# Minibinder design against an Actinomycetes DUF6194 domain-containing protein

Target sequence: MSMDRLLETIRGFDGVLELAPAEGSAFPELAWGDHFFYYAPDGRVPRREQPYATIVTKNYPDDDRCDLDRPDRWRLNIHVGTAAFVELIGENPRTTATPRDHTATDVVIPHPVYRAQGWVSIVNPAARTTELATRLLRQAHDRARHRAERRNDRGHAVGDPDPGGDRSS

Starting binder sequence: MKTKEELAEEHRADIESMKHAFQLHAELLGYPPDIELEDEFRDEDGDLIRITFKGTKVDEDSPEYTGEVEVEEIEE

Modelled complex:
Amino acid sequence: MSMDRLLETIRGFDGVLELAPAEGSAFPELAWGDHFFYYAPDGRVPRREQPYATIVTKNYPDDDRCDLDRPDRWRLNIHVGTAAFVELIGENPRTTATPRDHTATDVVIPHPVYRAQGWVSIVNPAARTTELATRLLRQAHDRARHRAERRNDRGHAVGDPDPGGDRSS
Amino acid sequence: MKTKEELAEEHRADIESMKHAFQLHAELLGYPPDIELEDEFRDEDGDLIRITFKGTKVDEDSPEYTGEVEVEEIEE
């Protein structure tokens, strides 16, 4: 239930694109049941941008510390950036990490693989983290939009419909 | 001024993280012949770092890519 309400919130963001590979689709089986969110007002998966947020429902290779293969477990991942990461976690994303229980639910943790890039995770968000997650998702969406605007400012070739941009700064 | 080699060594963990992201990105795009990903973040000194991973398909029938990584320090 919490996932469905979270999905509805994200789907309401202006310019969001959700990629949600269904079971049996042509997408890789590992991605079936997962959700990937982009800023892409043209409706096309950006060719040079990662999702700014994902929901994963099973372990990935080298990303199995959250025990996601257990029933009813899923993990929200959000690109929050360095400043928000420090504020949330209390650590620089690129230094030696304090040991953590990656199986804990409804708490913000560094992303087990992508912490250095300013990603955080929440296994099964619930009452403690739902409001925070919504705010972080909005902020990540806005940053993705800002990157798309910077990419356009770098003088992309005429007619590039992909708004997934990054500043040349 | 740091060399490309010095920046790459300092950001080895970031490069490995991008390799994971790159593989999924390629799969979600349907294995196009060329792919590029960019990311920006601040390192522990507060410098803005950009990592670009560029992948070219090994051959038409392979899901594998050969990749080049570029790490640069961005002046603000």

All structures and binding effects described here were predicted by computation, and none was measured in a laboratory.

## Round 1: p.His11Asn/p.Leu24Arg/p.Glu27Ser/p.Leu28Gln

In the binder's first helix, His11 grazed target Arg94, Leu24 grazed target Phe36, Glu27 rested on target Pro28, and Leu28 lay against target Leu19 and Phe36. The variant showed reduced predicted binding compared with the starting design, which remained the baseline. No reliable pose emerged. Lost hydrophobic contact may have contributed, but no replacement could be blamed individually.

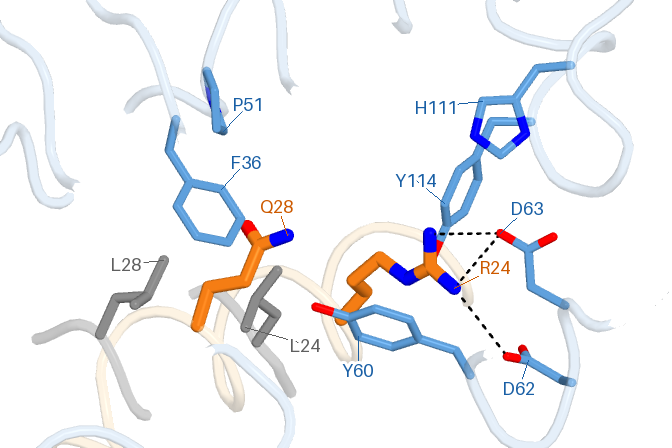
Binder p.Leu28Gln and p.Leu24Arg near target Phe36 and Tyr60, with old side chains gray, new ones orange and target residues blue. Each close-up shows one of several predicted models, with close polar atoms joined by dashes; the text counts only contacts that most of the models share.

## Round 2: p.His25Tyr

Binder His25, in the first helix, leaned on target Arg47 and hydrogen-bonded to its backbone. The replacement weakened predicted binding and was dropped. The complex could not be placed confidently, perhaps because the larger ring could not reproduce that bond.

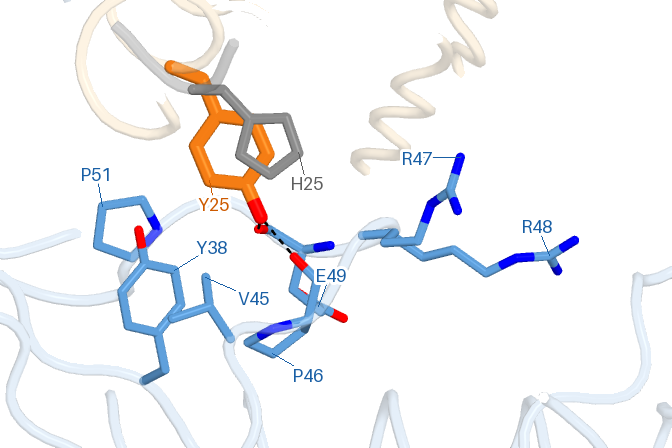
Binder p.His25Tyr with target Pro46, Arg47 and Glu49.

## Round 3: p.Asp39Phe

Binder Asp39, on the first strand, only brushed target Gln50, His79 and Gln117. Built into the baseline, p.Asp39Phe tightened predicted binding greatly and was carried forward.

Phe39 settled against target Gln50. Binder Phe41 gained contact with target Gln117 and binder Glu44 formed a salt bridge with target Arg94, although binder His20 left target Tyr114. The ring probably filled space that the short, charged aspartate had used poorly.

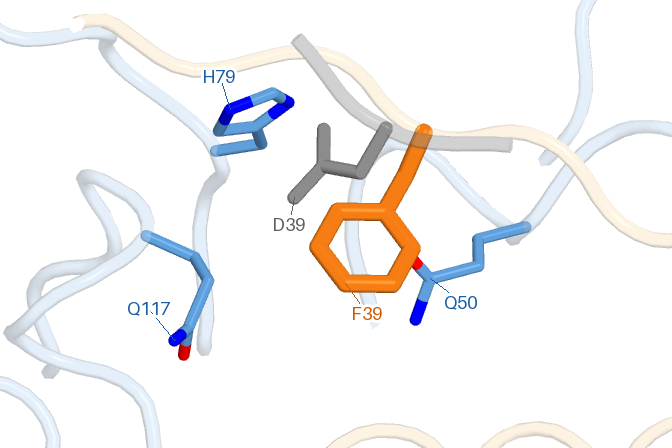
Binder p.Asp39Phe with target Gln50, His79 and Gln117.

## Round 4: p.Asp43Trp

Binder Asp43, further along that strand, made slight contact with target Arg94. The mutant looked like a large step backward in the predictions and was discarded.

Trp43 lay against target Arg94, and binder Leu37 reached target Arg48. However, binder Phe41 and Glu44 lost their packing on target Arg94, and Phe41 also left target Gln117. The bulky indole may have displaced more useful neighbours.

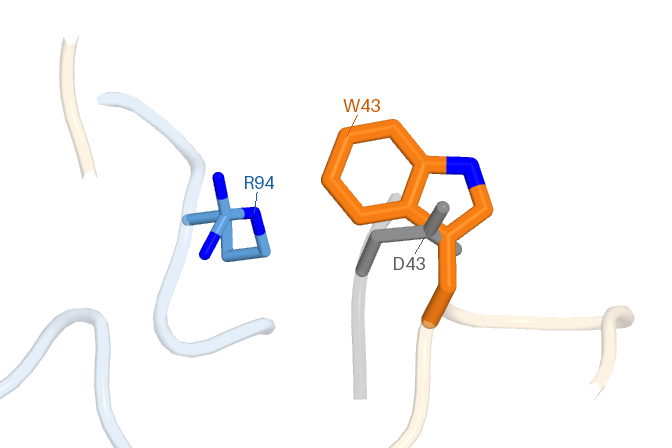
Binder p.Asp43Trp with target Arg94.

## Round 5: p.Ile35Pro

Binder Ile35, on the first strand, skimmed target Arg47. The variant showed reduced computed binding and was not kept.

Pro35 made equally little contact, but the pose shifted. The binder's helix gained contacts with target Tyr114 and Tyr60, while its Leu24 left target Phe36 and its His25 left target Arg47. Proline restricts the backbone and lacks an amide hydrogen, so it may have distorted the strand.

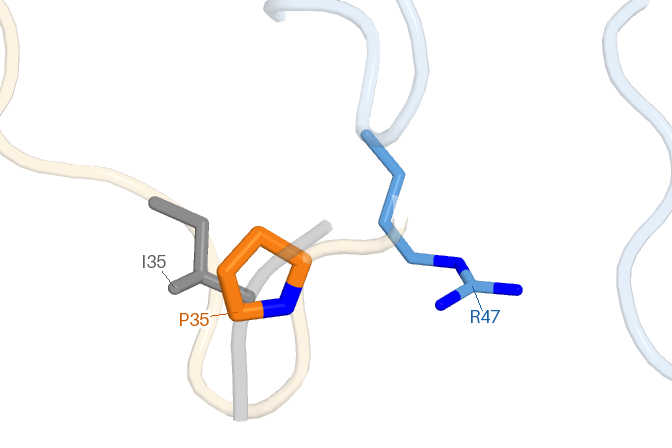
Binder p.Ile35Pro with target Arg47.

## Round 6: p.Leu37Phe

Binder Leu37, also on the first strand, rested on target Glu49 and Gln50. The replacement weakened modelled binding, so leucine stayed. Phe37 retained only the Gln50 contact, suggesting that a rigid ring fitted this target loop less well.

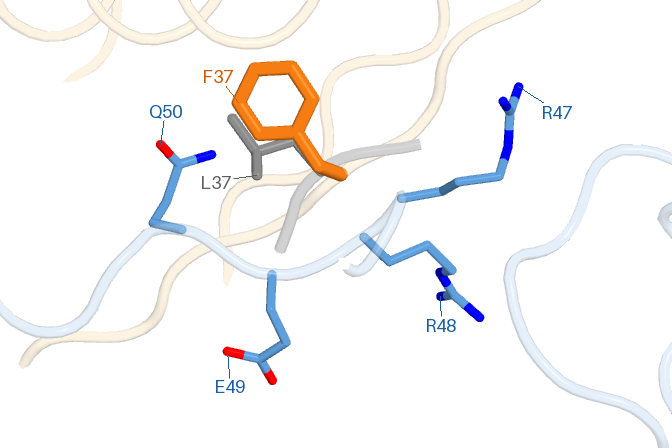
Binder p.Leu37Phe with target Arg47, Arg48, Glu49 and Gln50.

## Round 7: p.Asp14Tyr

Binder Asp14, in the first helix, formed a salt bridge with target Arg94 and a hydrogen bond with target Gln117. Introduced into the baseline, p.Asp14Tyr loosened predicted binding and was rejected.

Tyr14 lay on target Gln117 without engaging Arg94. Binder Glu44 also lost target Arg94, and binder Phe41 lost target Gln117. These losses apparently outweighed new contacts from binder His20 to target Tyr114 and binder Glu40 to target Arg154.

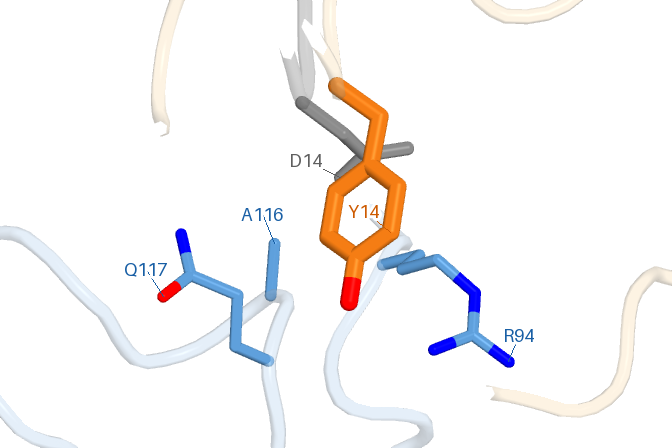
Binder p.Asp14Tyr with target Arg94, Ala116 and Gln117.

## Round 8: p.Phe41Ala

Binder Phe41, on the first strand, lay against target Arg94 and Gln117. The mutant looked like a major setback for predicted binding, and phenylalanine was retained.

Ala41 made no lasting contact, and binder Glu44 lost its salt bridge and packing with target Arg94. The ring had probably both covered target surface and supported its neighbours.

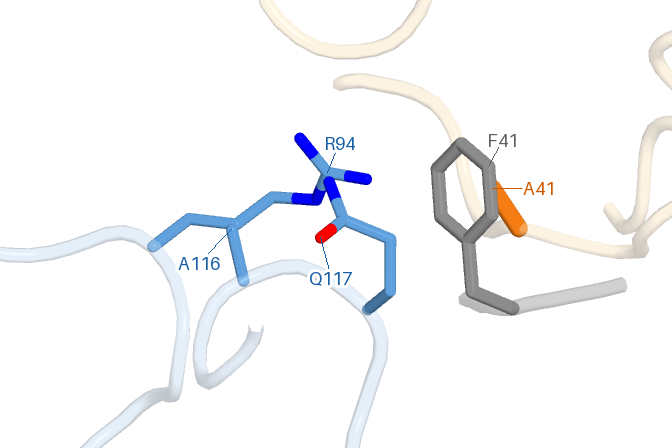
Binder p.Phe41Ala with target Arg94, Ala116 and Gln117.

## Round 9: p.Glu36Asp

Binder Glu36, on the first strand, lay along target Arg48 and formed a salt bridge with it. The variant showed essentially unchanged predicted binding, and the baseline stood. The shorter Asp36 kept the packing without the bridge, suggesting that this ion pair added little.

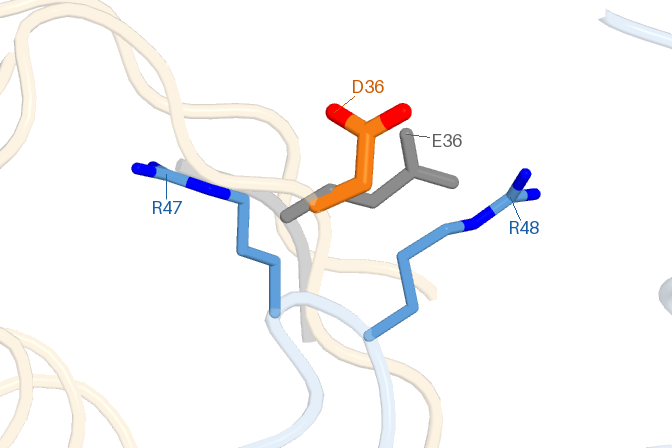
Binder p.Glu36Asp with target Arg47 and Arg48.

## Round 10: p.Asp14Asn

Binder Asp14 still held its salt bridge to target Arg94 and hydrogen bond to target Gln117. This helix replacement sharply weakened predicted binding and was dropped.

Asn14 made only a backbone hydrogen bond with target Gln117, while binder Phe41 and Glu44 both lost target Arg94. Like tyrosine, asparagine seemingly removed the charge without offering that arginine another contact.

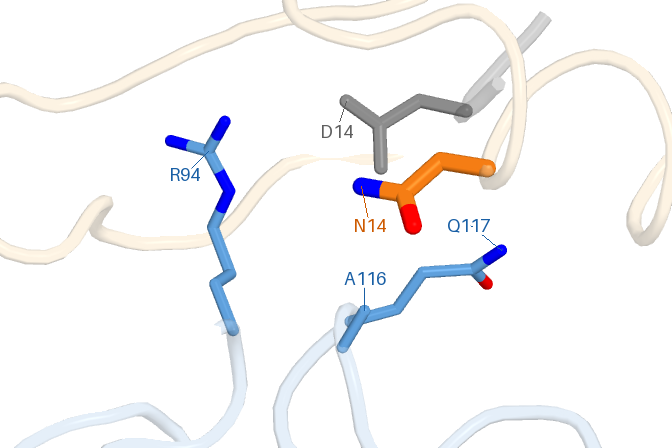
Binder p.Asp14Asn with target Arg94, Ala116 and Gln117.

## Round 11: p.Ala21His

Binder Ala21, in the first helix, lightly touched target Tyr114. Placed in the baseline, p.Ala21His loosened computed binding severely and was discarded.

His21 hydrogen-bonded to target Gln50 and pressed against target Tyr114. These gains did not explain the result, though crowding was one possibility.

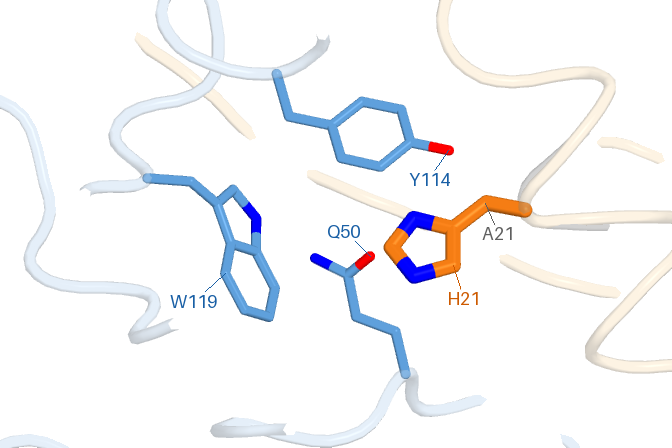
Binder p.Ala21His with target Gln50, Tyr114 and Trp119.

## Round 12: p.Asp14Ile

Binder Asp14, again bonded to target Arg94 and Gln117, was exchanged for a branched hydrocarbon. The mutant looked like an improvement in the predictions and became the baseline.

Ile14 nestled against target Arg94 and Ala116. Binder Ser17 gained target Gln117, and binder His20 gained target Val113 and Tyr114. In exchange, binder Asp34, Phe39 and Phe41 lost contacts with target Arg47, Gln50 and Arg94, respectively. Unlike tyrosine and asparagine, isoleucine stayed in touch with the arginine, so nonpolar packing could apparently substitute for the salt bridge.

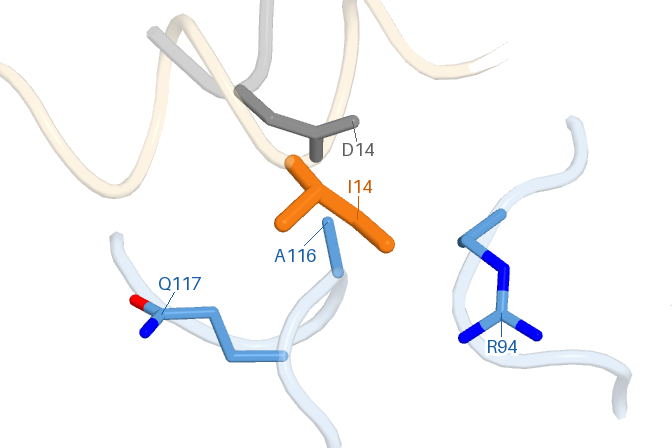
Binder p.Asp14Ile with target Arg94, Ala116 and Gln117.

## Round 13: p.Ile14Tyr/p.Leu24Trp/p.His25Phe/p.Leu28Tyr

Along the binder's first helix, Ile14 touched target Arg94 and Ala116, Leu24 touched target Phe36, His25 bonded to the target Arg47 backbone, and Leu28 met target Leu19, Phe27 and Phe36. The variant showed greatly reduced predicted binding and was rejected. It had no dependable pose. The larger rings may have overfilled the interface, though their effects could not be separated.

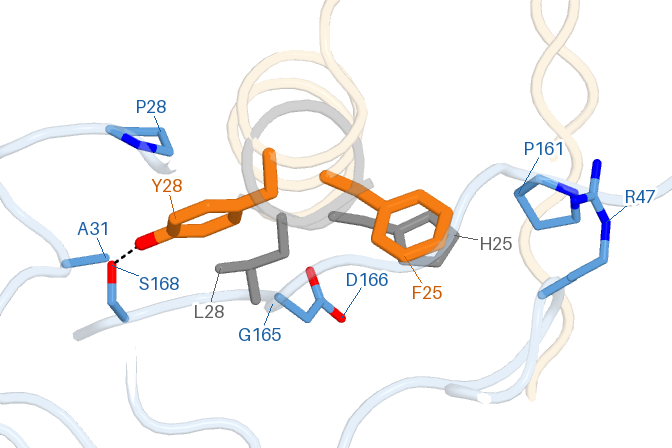
Binder p.Leu28Tyr and p.His25Phe with target Pro28, Ala31 and Arg47.

## Round 14: p.Ile14Tyr/p.His20Glu/p.Leu37Val/p.Thr66Asn

Binder Ile14 rested on target Arg94 and Ala116, binder His20 on target Val113 and Tyr114, and binder Leu37 on target Glu49 and Gln50. Binder Thr66, on the third strand, had no persistent contact. The combination weakened modelled binding substantially and was dropped. No trustworthy pose was found. Tyr14 was a suspect after round 7, but it was not isolated here.

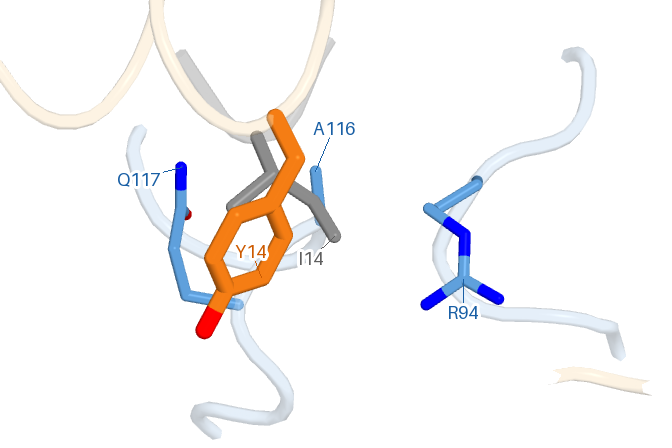
Binder p.Ile14Tyr with target Arg94, Ala116 and Gln117.

## Round 15: p.Ala13Asp/p.Leu24His/p.His25Arg/p.Pro63Gly

In the binder's first helix, Ala13 grazed target Ala116, Leu24 lay on target Phe36, and His25 leaned on target Arg47 and bonded to its backbone. Binder Pro63, in a loop, made no steady contact. Added to the baseline, these replacements tightened predicted binding and were all carried forward.

Asp13 formed a salt bridge with target Arg94 and touched target Ala116. His24 spanned target Phe36 and Tyr60, while Arg25 hydrogen-bonded to the backbone of target Pro46, Arg47 and Glu49. Gly63 remained unengaged. Binder Glu10 and His11 gained hydrogen bonds to target Arg94, whereas binder Glu27, Leu29 and Leu37 lost target Pro28, Arg47 and Glu49, respectively.

Arginine's reach and multiple donors plausibly suited the loop's carbonyls, but no single replacement could be credited.

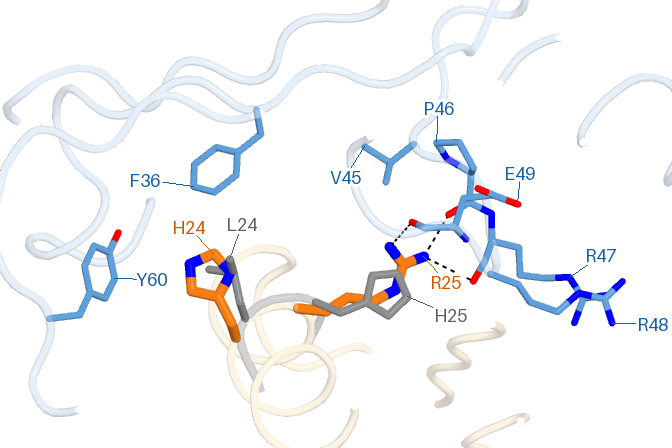
Binder p.His25Arg and p.Leu24His with target Phe36, Pro46, Arg47, Glu49 and Tyr60.

## Round 16: p.Glu10Lys

Binder Glu10, in the first helix, made a backbone hydrogen bond with target Arg94. The mutant looked like a wash in the predictions and was not adopted. Lys10 kept the bond, which probably explained why reversing the side-chain charge mattered little.

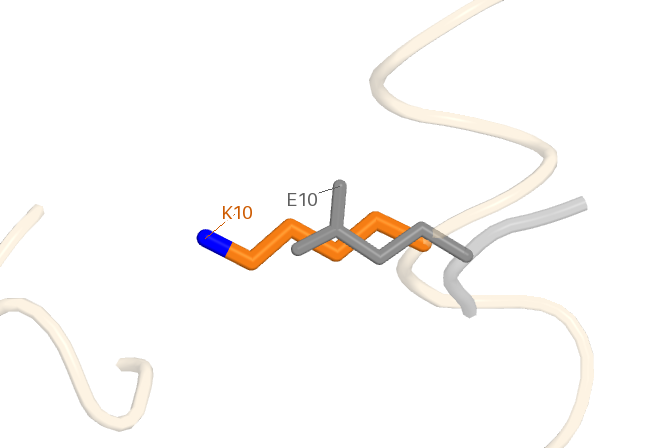
Binder p.Glu10Lys, with no target residue near enough to draw.

## Round 17: p.Phe39Tyr

Binder Phe39 now lay against target His79 and Gln117. The variant showed about the same predicted binding, so the baseline held. Tyr39 kept both contacts and added hydrogen bonds to target His79 and the Gln117 backbone. These may only have repaid the cost of taking its hydroxyl out of water.

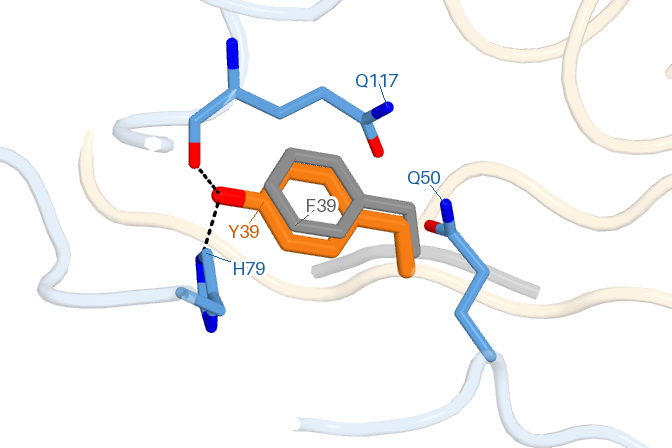
Binder p.Phe39Tyr with target Gln50, His79 and Gln117.

## The best design

The round 15 design was best, carrying p.Ala13Asp/p.Asp14Ile/p.Leu24His/p.His25Arg/p.Asp39Phe/p.Pro63Gly. It was predicted to bind far better than the starting design, with a confidently modelled interface.

Final binder sequence: MKTKEELAEEHRDIIESMKHAFQHRAELLGYPPDIELEFEFRDEDGDLIRITFKGTKVDEDSGEYTGEVEVEEIEE

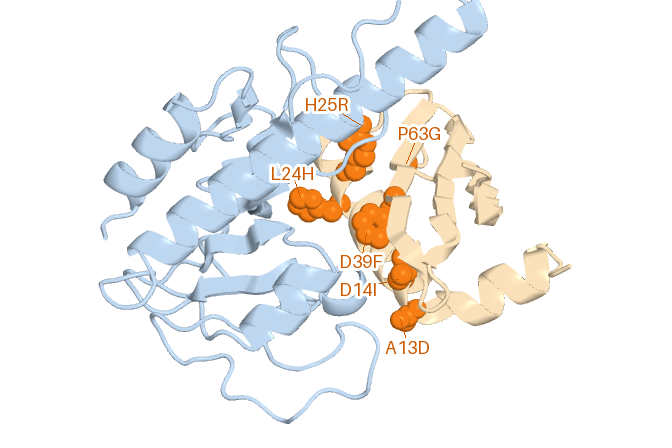
The final complex, with the target pale blue, the binder pale orange and side chains that differ from the start shown as orange spheres.

## What this target wants

The predictions favored an aromatic ring at binder position 39, near target His79 and Gln117, and isoleucine at 14, against target Arg94 and Ala116. As a group, they favored binder Asp13 beside target Arg94, His24 across target Phe36 and Tyr60, and Arg25 donating hydrogen bonds to the target's Pro46–Glu49 backbone.

They also favored keeping a small residue at binder position 21, leucine at 37, and phenylalanine over alanine at 41, although that ring was tested only before it lost its target contacts. In the final model, binder Leu28 covered target Leu19 and Phe36, and binder His20 covered target Val113 and Tyr114. The binder's acidic Glu36, Glu38 and Glu40 met target Arg47, Arg48, Arg150 and Arg151, with Glu38 also pairing backbone to backbone with Arg48.

The predictions disfavored tyrosine or asparagine at binder position 14, tyrosine at 25, proline at 35, tryptophan at 43, and several large rings added to the helix at once. Extra contacts alone did not ensure better predicted binding, particularly when neighbouring residues lost theirs.